A nanobody on a MoaD/ThiS family protein: what the interface asks of each side chain

The surface that this binder covers has a greasy middle, a charged border and a glycine-rich loop carrying one exposed aromatic ring. It belongs to a MoaD/ThiS family protein from Nitrospira, one of a family of small proteins with a ubiquitin-like fold. The binder is a nanobody, a single antibody domain that reaches its target mainly through three loops, CDR1, CDR2 and CDR3. Both chains were numbered sequentially from their first residue.

Target sequence: MVTIELLGQLQTVDGERDVAVELTAPVSVRQVIQRQGIQLRHLLQLIREKKVLVTINKKIASDDSLVHDGDAIRLVGHDGFGGSGLGPTHS

Starting binder sequence: QVQLVESGGGLVQAGGSLRLSCAASRRTFDIVEMAWFRQAPGKEREFVAKISWIDGSTTYGDSVKGRFTISRDKGKNTVYLQMDSLKPEDTAVYYCAALIYDPDLDFNPIKKYWGQGTQVTVSS

In silico complex, binder last:
Amino acid sequence: MVTIELLGQLQTVDGERDVAVELTAPVSVRQVIQRQGIQLRHLLQLIREKKVLVTINKKIASDDSLVHDGDAIRLVGHDGFGGSGLGPTHS
Amino acid sequence: QVQLVESGGGLVQAGGSLRLSCAASRRTFDIVEMAWFRQAPGKEREFVAKISWIDGSTTYGDSVKGRFTISRDKGKNTVYLQMDSLKPEDTAVYYCAALIYDPDLDFNPIKKYWGQGTQVTVSS
């Protein structure tokens, strides 16, 4: 069983933040997401836009990283620094 | 507790160059991205450049594109800003910023940190 936790305002299309996936063989994070179809497909674009940090078992990874049975994936949404040119709200 | 220490600011004539450095404190936390911002007197803080710690990709603000270069040294947890062809309009306090991943946080494991700033003054 592989778990996927969605953080930083990320959700499935149905608004859920936890997904469980069965694996029979190692596949990439991208393939795990693709296999969830419409529920997670929107995350692939956000990953390409650098708006999602991909982690496996608390370590920074990428969408090309292999996933094994028992792995815990976290996908963490963030806006980064590349926005409108505005700085932090405090000084 | 992550600390960002900027250096390299100063006074330079128009057309000149400066190199800013910003070192992040050594901790168990992982750097995701580092950036430079600037703020001139009476103006809002402006994005200058950013670099991903993950793949090294860079993005620049329009006003500095082609003149400034951001780079990193992962081994030193340090980001650099090479500023060439400086103009009086580049005069500002330059701030280093970092996006840090803390794997022990459950709800918001990514935090932003800011340096205290370093003054860059470009004279005509």

The structures were computed, not measured, and so were the outcomes: each one reflects how well a structure prediction model rated the variant's interface.

In the starting model, the binder's CDR3 did most of the work. Its Tyr101 lay over the target's Leu53, Thr55, Lys58 and Ile60, and its Ile110 sat against the target's Leu53, Val76 and His78. The target's Phe81 was surrounded by binder residues, among them Glu33, Ala35, Ala97 and Leu99. At the border, the binder's Asp55 paired with the target's Lys50, and its Asp106 with the target's Arg74. Each trial below altered the current lead, which at first was this starting design.

Trial 1 made two changes in the binder, Val32→Leu in CDR1 and Leu99→Ile in CDR3. The calculation neither favored nor disfavored them, and the current lead stayed. Leu32 kept Val32's contact with the target's Leu53. Ile99 still met the target's Phe81 but traded His78 for Gly80. Elsewhere, the binder's Pro103 and Asp106 lost their bonds to the target's Arg74, and its Lys112 came off Phe81. Both new residues were greasy and of similar size to the old, which may be why so little changed overall.

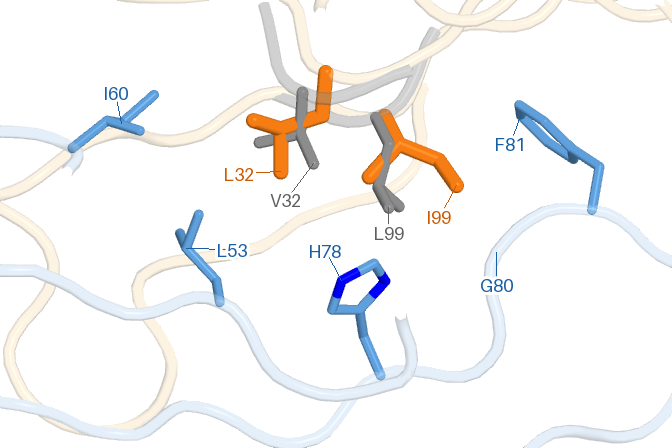
Close-up of Val32→Leu and Leu99→Ile, old side chains gray, new ones orange, with the target's Leu53, Ile60, His78, Gly80 and Phe81 in blue. Here and below, any dashes link polar atoms that lie close in one sampled model; the discussion ignores those that don't recur across predictions.

Trial 2 brought three changes, Ile54→Leu in CDR2 with Leu99→Lys and Lys112→Asp in CDR3. Together they were favored by the calculation, plainly so, and became the current lead. Leu54 moved from the target's Ile60 to Ser62. Lys99 rested on the target's Gly80 and Phe81, where Leu99 had touched His78 and Phe81. Asp112 stayed against Phe81 but gave up the side-chain hydrogen bond that Lys112 had made to Gly80's backbone. The binder's Glu33 and Phe47 gained contacts around the same loop, and that broader hold may have helped. Which change mattered most cannot be said.

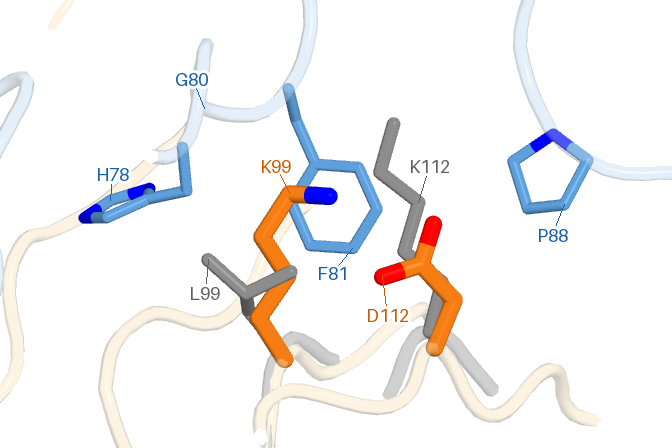
Close-up of Leu99→Lys and Lys112→Asp with the target's His78, Gly80, Phe81 and Pro88.

In trial 3 the changes were Leu54→Tyr in CDR2, and Pro103→Val and Ile110→Asp in CDR3. The calculation disfavored the set strongly, so the current lead was kept. Tyr54 actually touched more of the target than Leu54 had, reaching Ile60, Ala61 and Ser62. Val103 kept its contact with the target's Lys58 but lost the backbone hydrogen bond to Arg74. Asp110 held nothing steadily where Ile110 had packed against Leu53, Val76 and His78, and the whole binder shifted. A charged side chain probably suited that greasy patch badly, though three changes came at once.

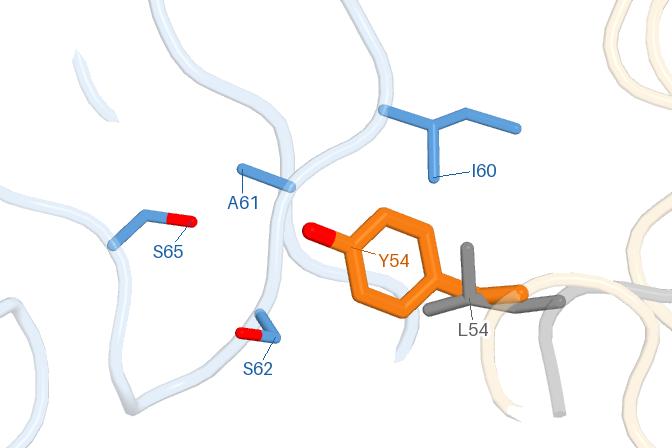
Close-up of Leu54→Tyr with the target's Ile60, Ala61, Ser62 and Ser65.

Trial 4 stayed within CDR3, with Pro103→Ala and Asp106→Leu. The result was level with the current lead, which stayed in place. Ala103 kept both of Pro103's contacts, the packing on the target's Lys58 and the backbone hydrogen bond to Arg74. Leu106 lost the salt bridge that Asp106 had made with Arg74, and only grazed that residue and Leu7. The salt bridge may therefore have counted for little in the prediction.

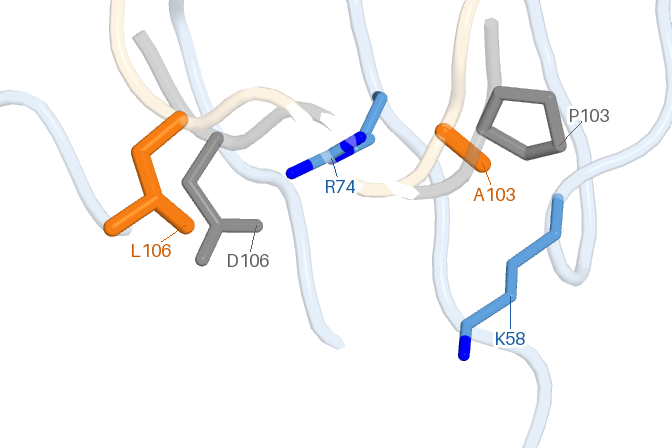
Close-up of Pro103→Ala and Asp106→Leu with the target's Lys58 and Arg74.

Trial 5 combined Ser57→Asn in CDR2 with Tyr101→Ala and Pro103→Ser in CDR3. It was heavily disfavored by the calculation, and the current lead stood. Before the changes, Tyr101 packed on the target's Leu53, Thr55 and Ile60 and hydrogen-bonded to Arg74, while Ser57 lay at the edge near Lys50. Afterwards the model could not place the binder reliably, so no new contacts can be read. Alanine is far smaller than tyrosine and has no ring, a likely part of the loss.

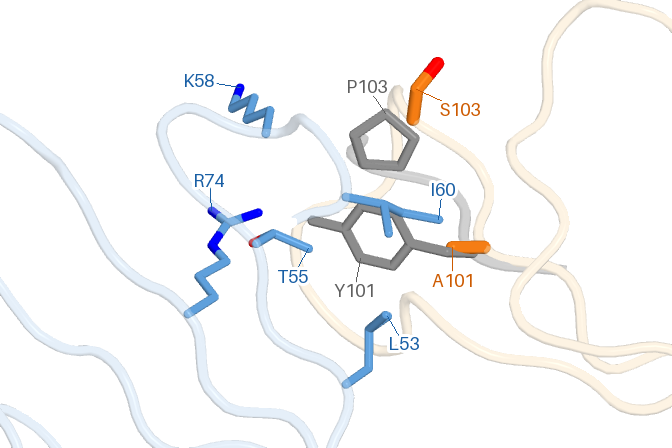
Close-up of Tyr101→Ala and Pro103→Ser with the target's Leu53, Thr55, Lys58, Ile60 and Arg74.

Trial 6 paired Asp30→Gly in CDR1 with Ile110→Lys in CDR3. Again the calculation disfavored the variant by a wide margin, and the current lead did not move. Asp30 had leaned on the target's Ile60, and Ile110 on Leu53, Val76 and His78. The changed binder had no dependable placement. Lysine's charge was probably unwelcome at 110, but the two changes were not separated.

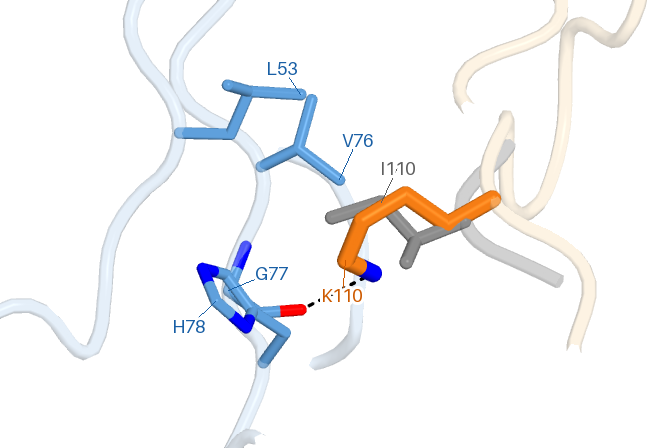
Close-up of Ile110→Lys with the target's Leu53, Val76, Gly77 and His78.

Trial 7 changed Asp30→Thr in CDR1, and Ala97→Leu and Ile110→Met in CDR3. This set too was strongly disfavored by the calculation, leaving the current lead as it was. The binding position was once more too uncertain to interpret. In the current lead, the small Ala97 lay against the target's Phe81, so the bulkier leucine may have been crowded there. Methionine is greasy like isoleucine, and the trial does not show whether it did harm by itself.

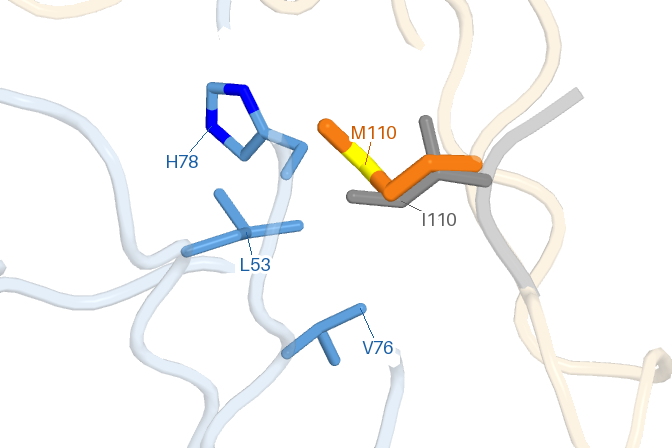
Close-up of Ile110→Met with the target's Leu53, Val76 and His78.

Trial 8 tested Ile31→Phe in CDR1, Leu54→Ile in CDR2 and Ala98→Asp in CDR3. The variant was disfavored by the calculation, though less severely, and the current lead was retained. Ile54 went back to the target's Ile60 and left Ser62. Residues 31 and 98 made only marginal contact before and after, with Ile60 and Phe81 respectively. The binder's Glu33 lost its contact with Gly80, and Tyr101 its hydrogen bond to Arg74. Those two losses may explain the drop, but not which change caused it.

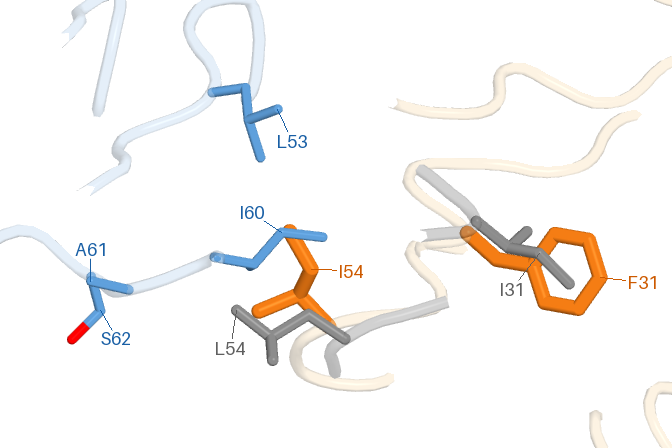
Close-up of Ile31→Phe and Leu54→Ile with the target's Leu53, Ile60, Ala61 and Ser62.

Trial 9 placed three changes in CDR3, Ala98→Val, Asp106→Lys and Phe107→Glu. The calculation favored them clearly, and they were carried into the current lead. Val98 stayed at the margin of the target's Phe81. Lys106 gave up the salt bridge to Arg74 and only brushed Leu7 and Arg74. Glu107 came near Leu7, Gly8 and Arg17, where Phe107 had held nothing steadily. A negative charge near Arg17 may have helped, although the contact was light.

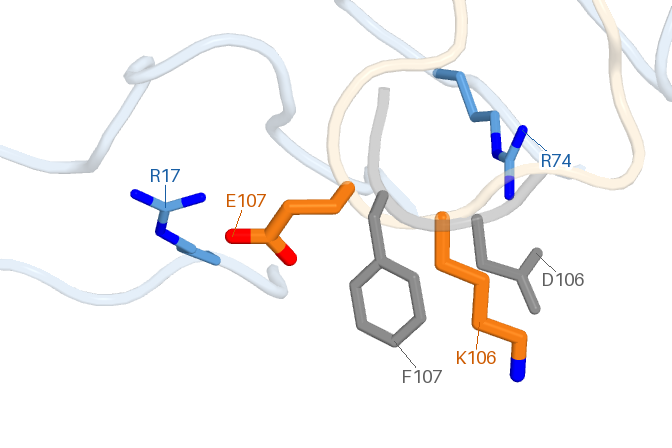
Close-up of Asp106→Lys and Phe107→Glu with the target's Arg17 and Arg74.

Trial 10 carried Val98→Ala, Lys99→Glu and Glu107→Phe, all in CDR3. These were disfavored by the calculation, and the current lead held. Glu99 gained a hydrogen bond to the target's His78 and stayed on Phe81, but left Gly80. Phe107 kept slight contact with Leu7 and Gly8 and no longer neared Arg17. Losing the negative charge there may have contributed, while the new bond at His78 did not make up the difference.

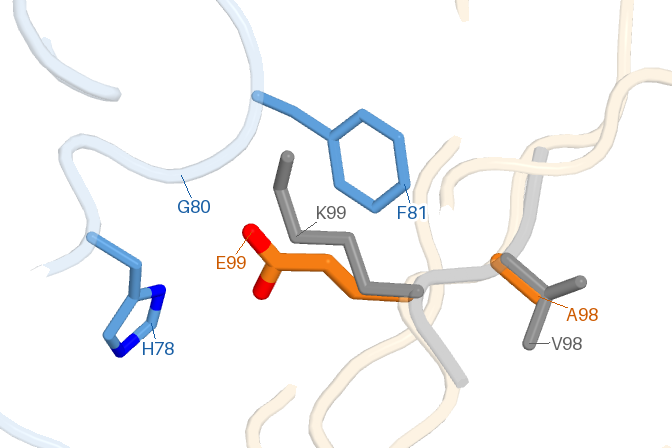
Close-up of Val98→Ala and Lys99→Glu with the target's His78, Gly80 and Phe81.

Trial 11 turned two neighbors in CDR3 into asparagine, Asp104→Asn and Leu105→Asn. The pair was favored by the calculation and entered the current lead. Asn104 remained a marginal neighbor of the target's Lys58. Asn105 lost the backbone hydrogen bond that Leu105 had made to Arg74. The visible gain came next door, where the binder's unchanged Lys106 now packed on the target's Glu5 and Leu7 and formed a salt bridge with Glu5. That new pairing of opposite charges may account for the improvement.

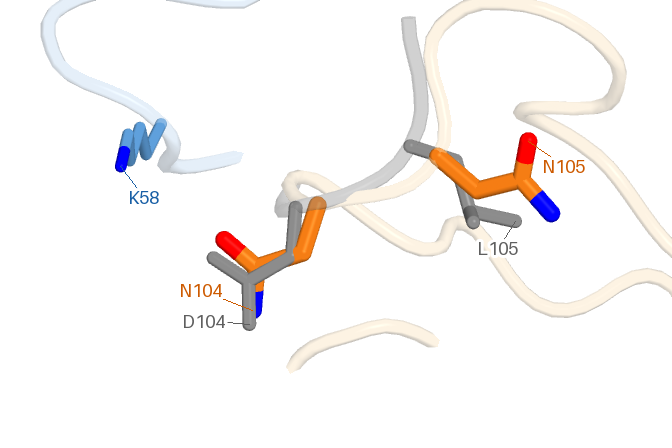
Close-up of Asp104→Asn and Leu105→Asn with the target's Lys58.

Trial 12 spread its changes over three loops: Phe29→Ser in CDR1, Ser57→Glu in CDR2 and Lys111→Gly in CDR3. The calculation was indifferent, and the current lead remained. Ser29 lost Phe29's faint contact with the target's Ile60, and residue 111 touched nothing either way. Glu57 did form a salt bridge with the target's Lys50. The binder's Asp55 already paired with that lysine, so a second acid may have added little.

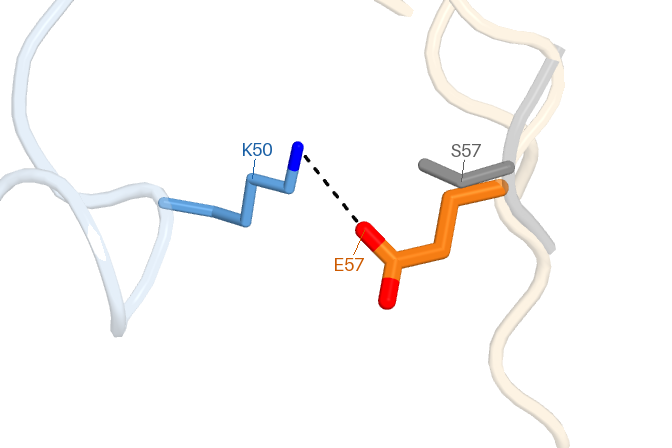
Close-up of Ser57→Glu with the target's Lys50.

Trial 13 altered CDR3 with Tyr101→Gln, Asn104→Ser and Pro109→Val. The calculation disfavored this combination strongly, and the current lead stayed. Gln101 still reached the target's Leu53 and Ile60 and hydrogen-bonded to Lys58's backbone, but it lost Thr55 and the bond to Arg74. Val109 kept Val76 and lost Leu7. Ser104 gave up its predecessor's slight contact with Lys58. Glutamine has no aromatic ring, which may be why its new bond was poor compensation.

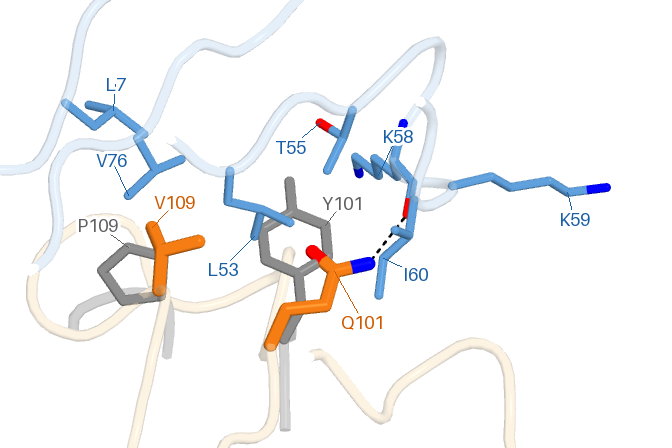
Close-up of Tyr101→Gln and Pro109→Val with the target's Leu7, Leu53, Thr55, Lys58, Lys59, Ile60 and Val76.

Trial 14 made two more CDR3 changes, Ile110→Ala and Asp112→Asn. It was disfavored by the calculation, and by a lot, so the current lead was unchanged. Ala110 lost every steady contact that Ile110 had with the target's Leu53, Val76 and His78. Asn112 still packed on Phe81. The binder's Lys99 shifted from Gly80 to His78 and hydrogen-bonded to Asp79's backbone. Alanine was probably too small to fill the space that isoleucine had occupied.

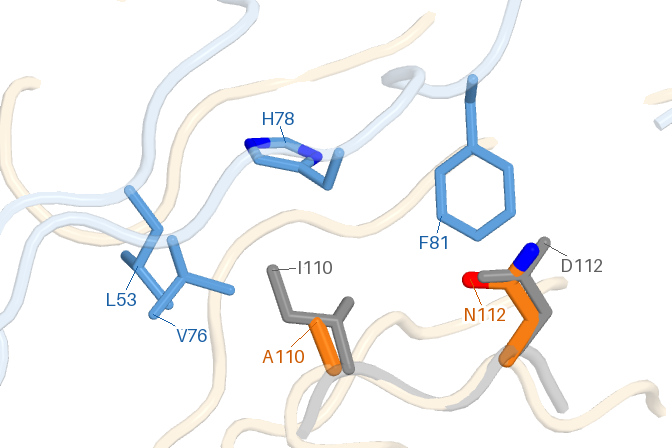
Close-up of Ile110→Ala and Asp112→Asn with the target's Leu53, Val76, His78 and Phe81.

Trial 15 took one residue from each loop: Glu33→Tyr in CDR1, Leu54→Phe in CDR2 and Tyr101→Asp in CDR3. The calculation came down hard against the variant, which was strongly disfavored, and the current lead survived. Until then, Glu33 had bonded to the backbone of the target's Phe81, Leu54 had packed on Ala61 and Ser62, and Tyr101 had covered Leu53, Thr55 and Ile60. No trustworthy arrangement replaced these. A charged aspartate in place of the ring was a likely burden beside Leu53 and Ile60.

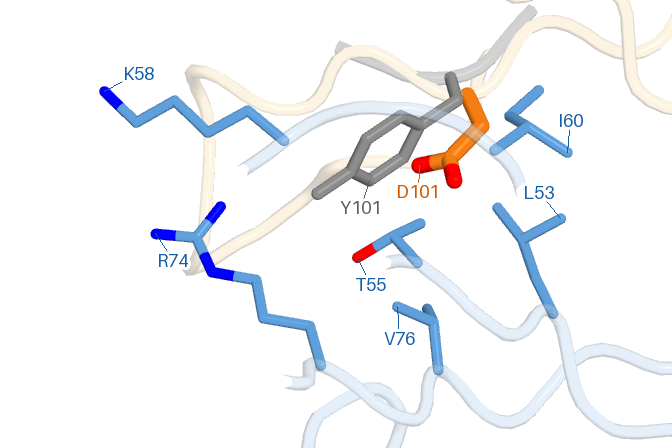
Close-up of Tyr101→Asp, the variant laid onto the earlier design's pose, with the target's Leu53, Thr55, Lys58, Ile60, Arg74 and Val76.

Trial 16 comprised Ile31→Val and Glu33→Ile in CDR1, and Val98→Asn in CDR3. The variant was disfavored by the calculation, to a moderate degree, and was not carried forward. Ile33 still packed on the target's Phe81 but lost Glu33's hydrogen bond to its backbone, which a greasy side chain cannot make. That may be part of the cost. The binder's Lys50 also lost its bond to Phe81's backbone, and Phe47 lost its packing on Phe81 and Gly82. New bonds from Lys99 and Asp112 to the same loop did not rescue the prediction.

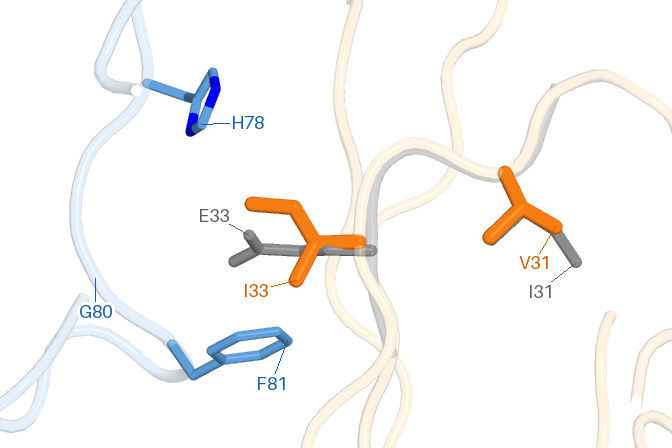
Close-up of Ile31→Val and Glu33→Ile with the target's His78, Gly80 and Phe81.

Trial 17 changed Lys50→Arg in CDR2, with Tyr101→Arg and Asp112→Gly in CDR3. It was disfavored by the calculation to a large degree, and the current lead stayed. The binder's Lys50 had hydrogen-bonded to the backbone of the target's Phe81, and Asp112 had packed on that ring. The variant's placement was too unsure to show what became of them. Arg101 brought a positive charge to a place where Tyr101 had met the target's own Arg74, so repulsion may have played a part.

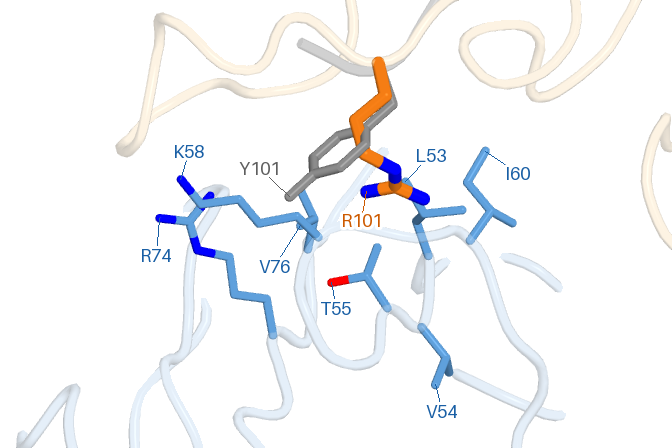
Close-up of Tyr101→Arg, the variant laid onto the earlier design's pose, with the target's Leu53, Val54, Thr55, Lys58, Ile60, Arg74 and Val76.

Trial 18 joined Ser57→Arg in CDR2 to Tyr101→Pro in CDR3. The calculation strongly disfavored the pair, and the current lead was kept. Arg57 packed on the target's Lys50, setting like charges side by side. Pro101 kept Leu53 and Ile60 but lost Thr55 and the hydrogen bond to Arg74. The binder's Lys106 also came away from Glu5 and Arg74. Proline has neither the ring nor the hydroxyl of tyrosine, which probably mattered.

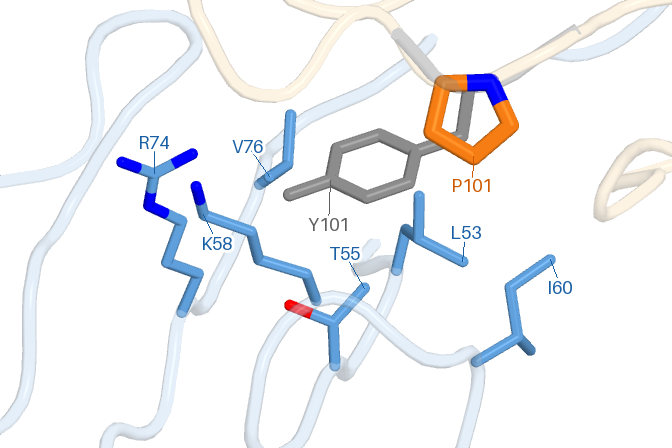
Close-up of Tyr101→Pro with the target's Leu53, Thr55, Lys58, Ile60, Arg74 and Val76.

The best design overall was therefore the lead set in trial 11, and the calculation favored it over the starting design by a large margin. It carried eight changes: Ile54→Leu, Ala98→Val, Leu99→Lys, Asp104→Asn, Leu105→Asn, Asp106→Lys, Phe107→Glu and Lys112→Asp.

Final binder sequence: QVQLVESGGGLVQAGGSLRLSCAASRRTFDIVEMAWFRQAPGKEREFVAKISWLDGSTTYGDSVKGRFTISRDKGKNTVYLQMDSLKPEDTAVYYCAVKIYDPNNKENPIKDYWGQGTQVTVSS

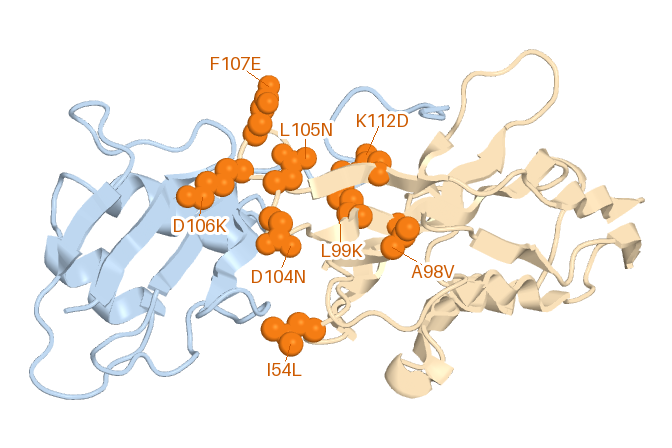
The whole final complex, target pale blue and binder pale orange, with the side chains that differ from the start shown as orange spheres.

What, then, does this target want from a binder? The predictions favor a large aromatic at binder position 101, where tyrosine covers the target's Leu53, Thr55 and Ile60 and bonds to Arg74. Alanine, glutamine, aspartate, arginine and proline all came with large losses, though always alongside other changes. They also favor isoleucine at 110, against Leu53, Val76 and His78. Aspartate, lysine, methionine and alanine there fared just as badly, again never alone.

Around the target's Phe81, the predictions favor keeping Glu33, whose side chain bonds to that residue's backbone, and a small Ala97. Lys99 and Asp112 arrived together in a favored set, so their separate worth is unknown. Leu54 belonged to that set too, and the larger tyrosine and phenylalanine appeared only in strongly disfavored ones.

At the border, charge should be matched to the neighbor. Lys106 suits the target's Glu5, Asp55 suits Lys50, and Glu107 may suit Arg17. A second acid near Lys50 added nothing visible, and an arginine there came with a large loss. Position 103 looks tolerant of alanine, the only change there that did not accompany a steep decline. The things to avoid are charge in the greasy middle, loss of the ring at 101, and like charges facing each other at the edge. Whether any of these designs truly binds remains unknown.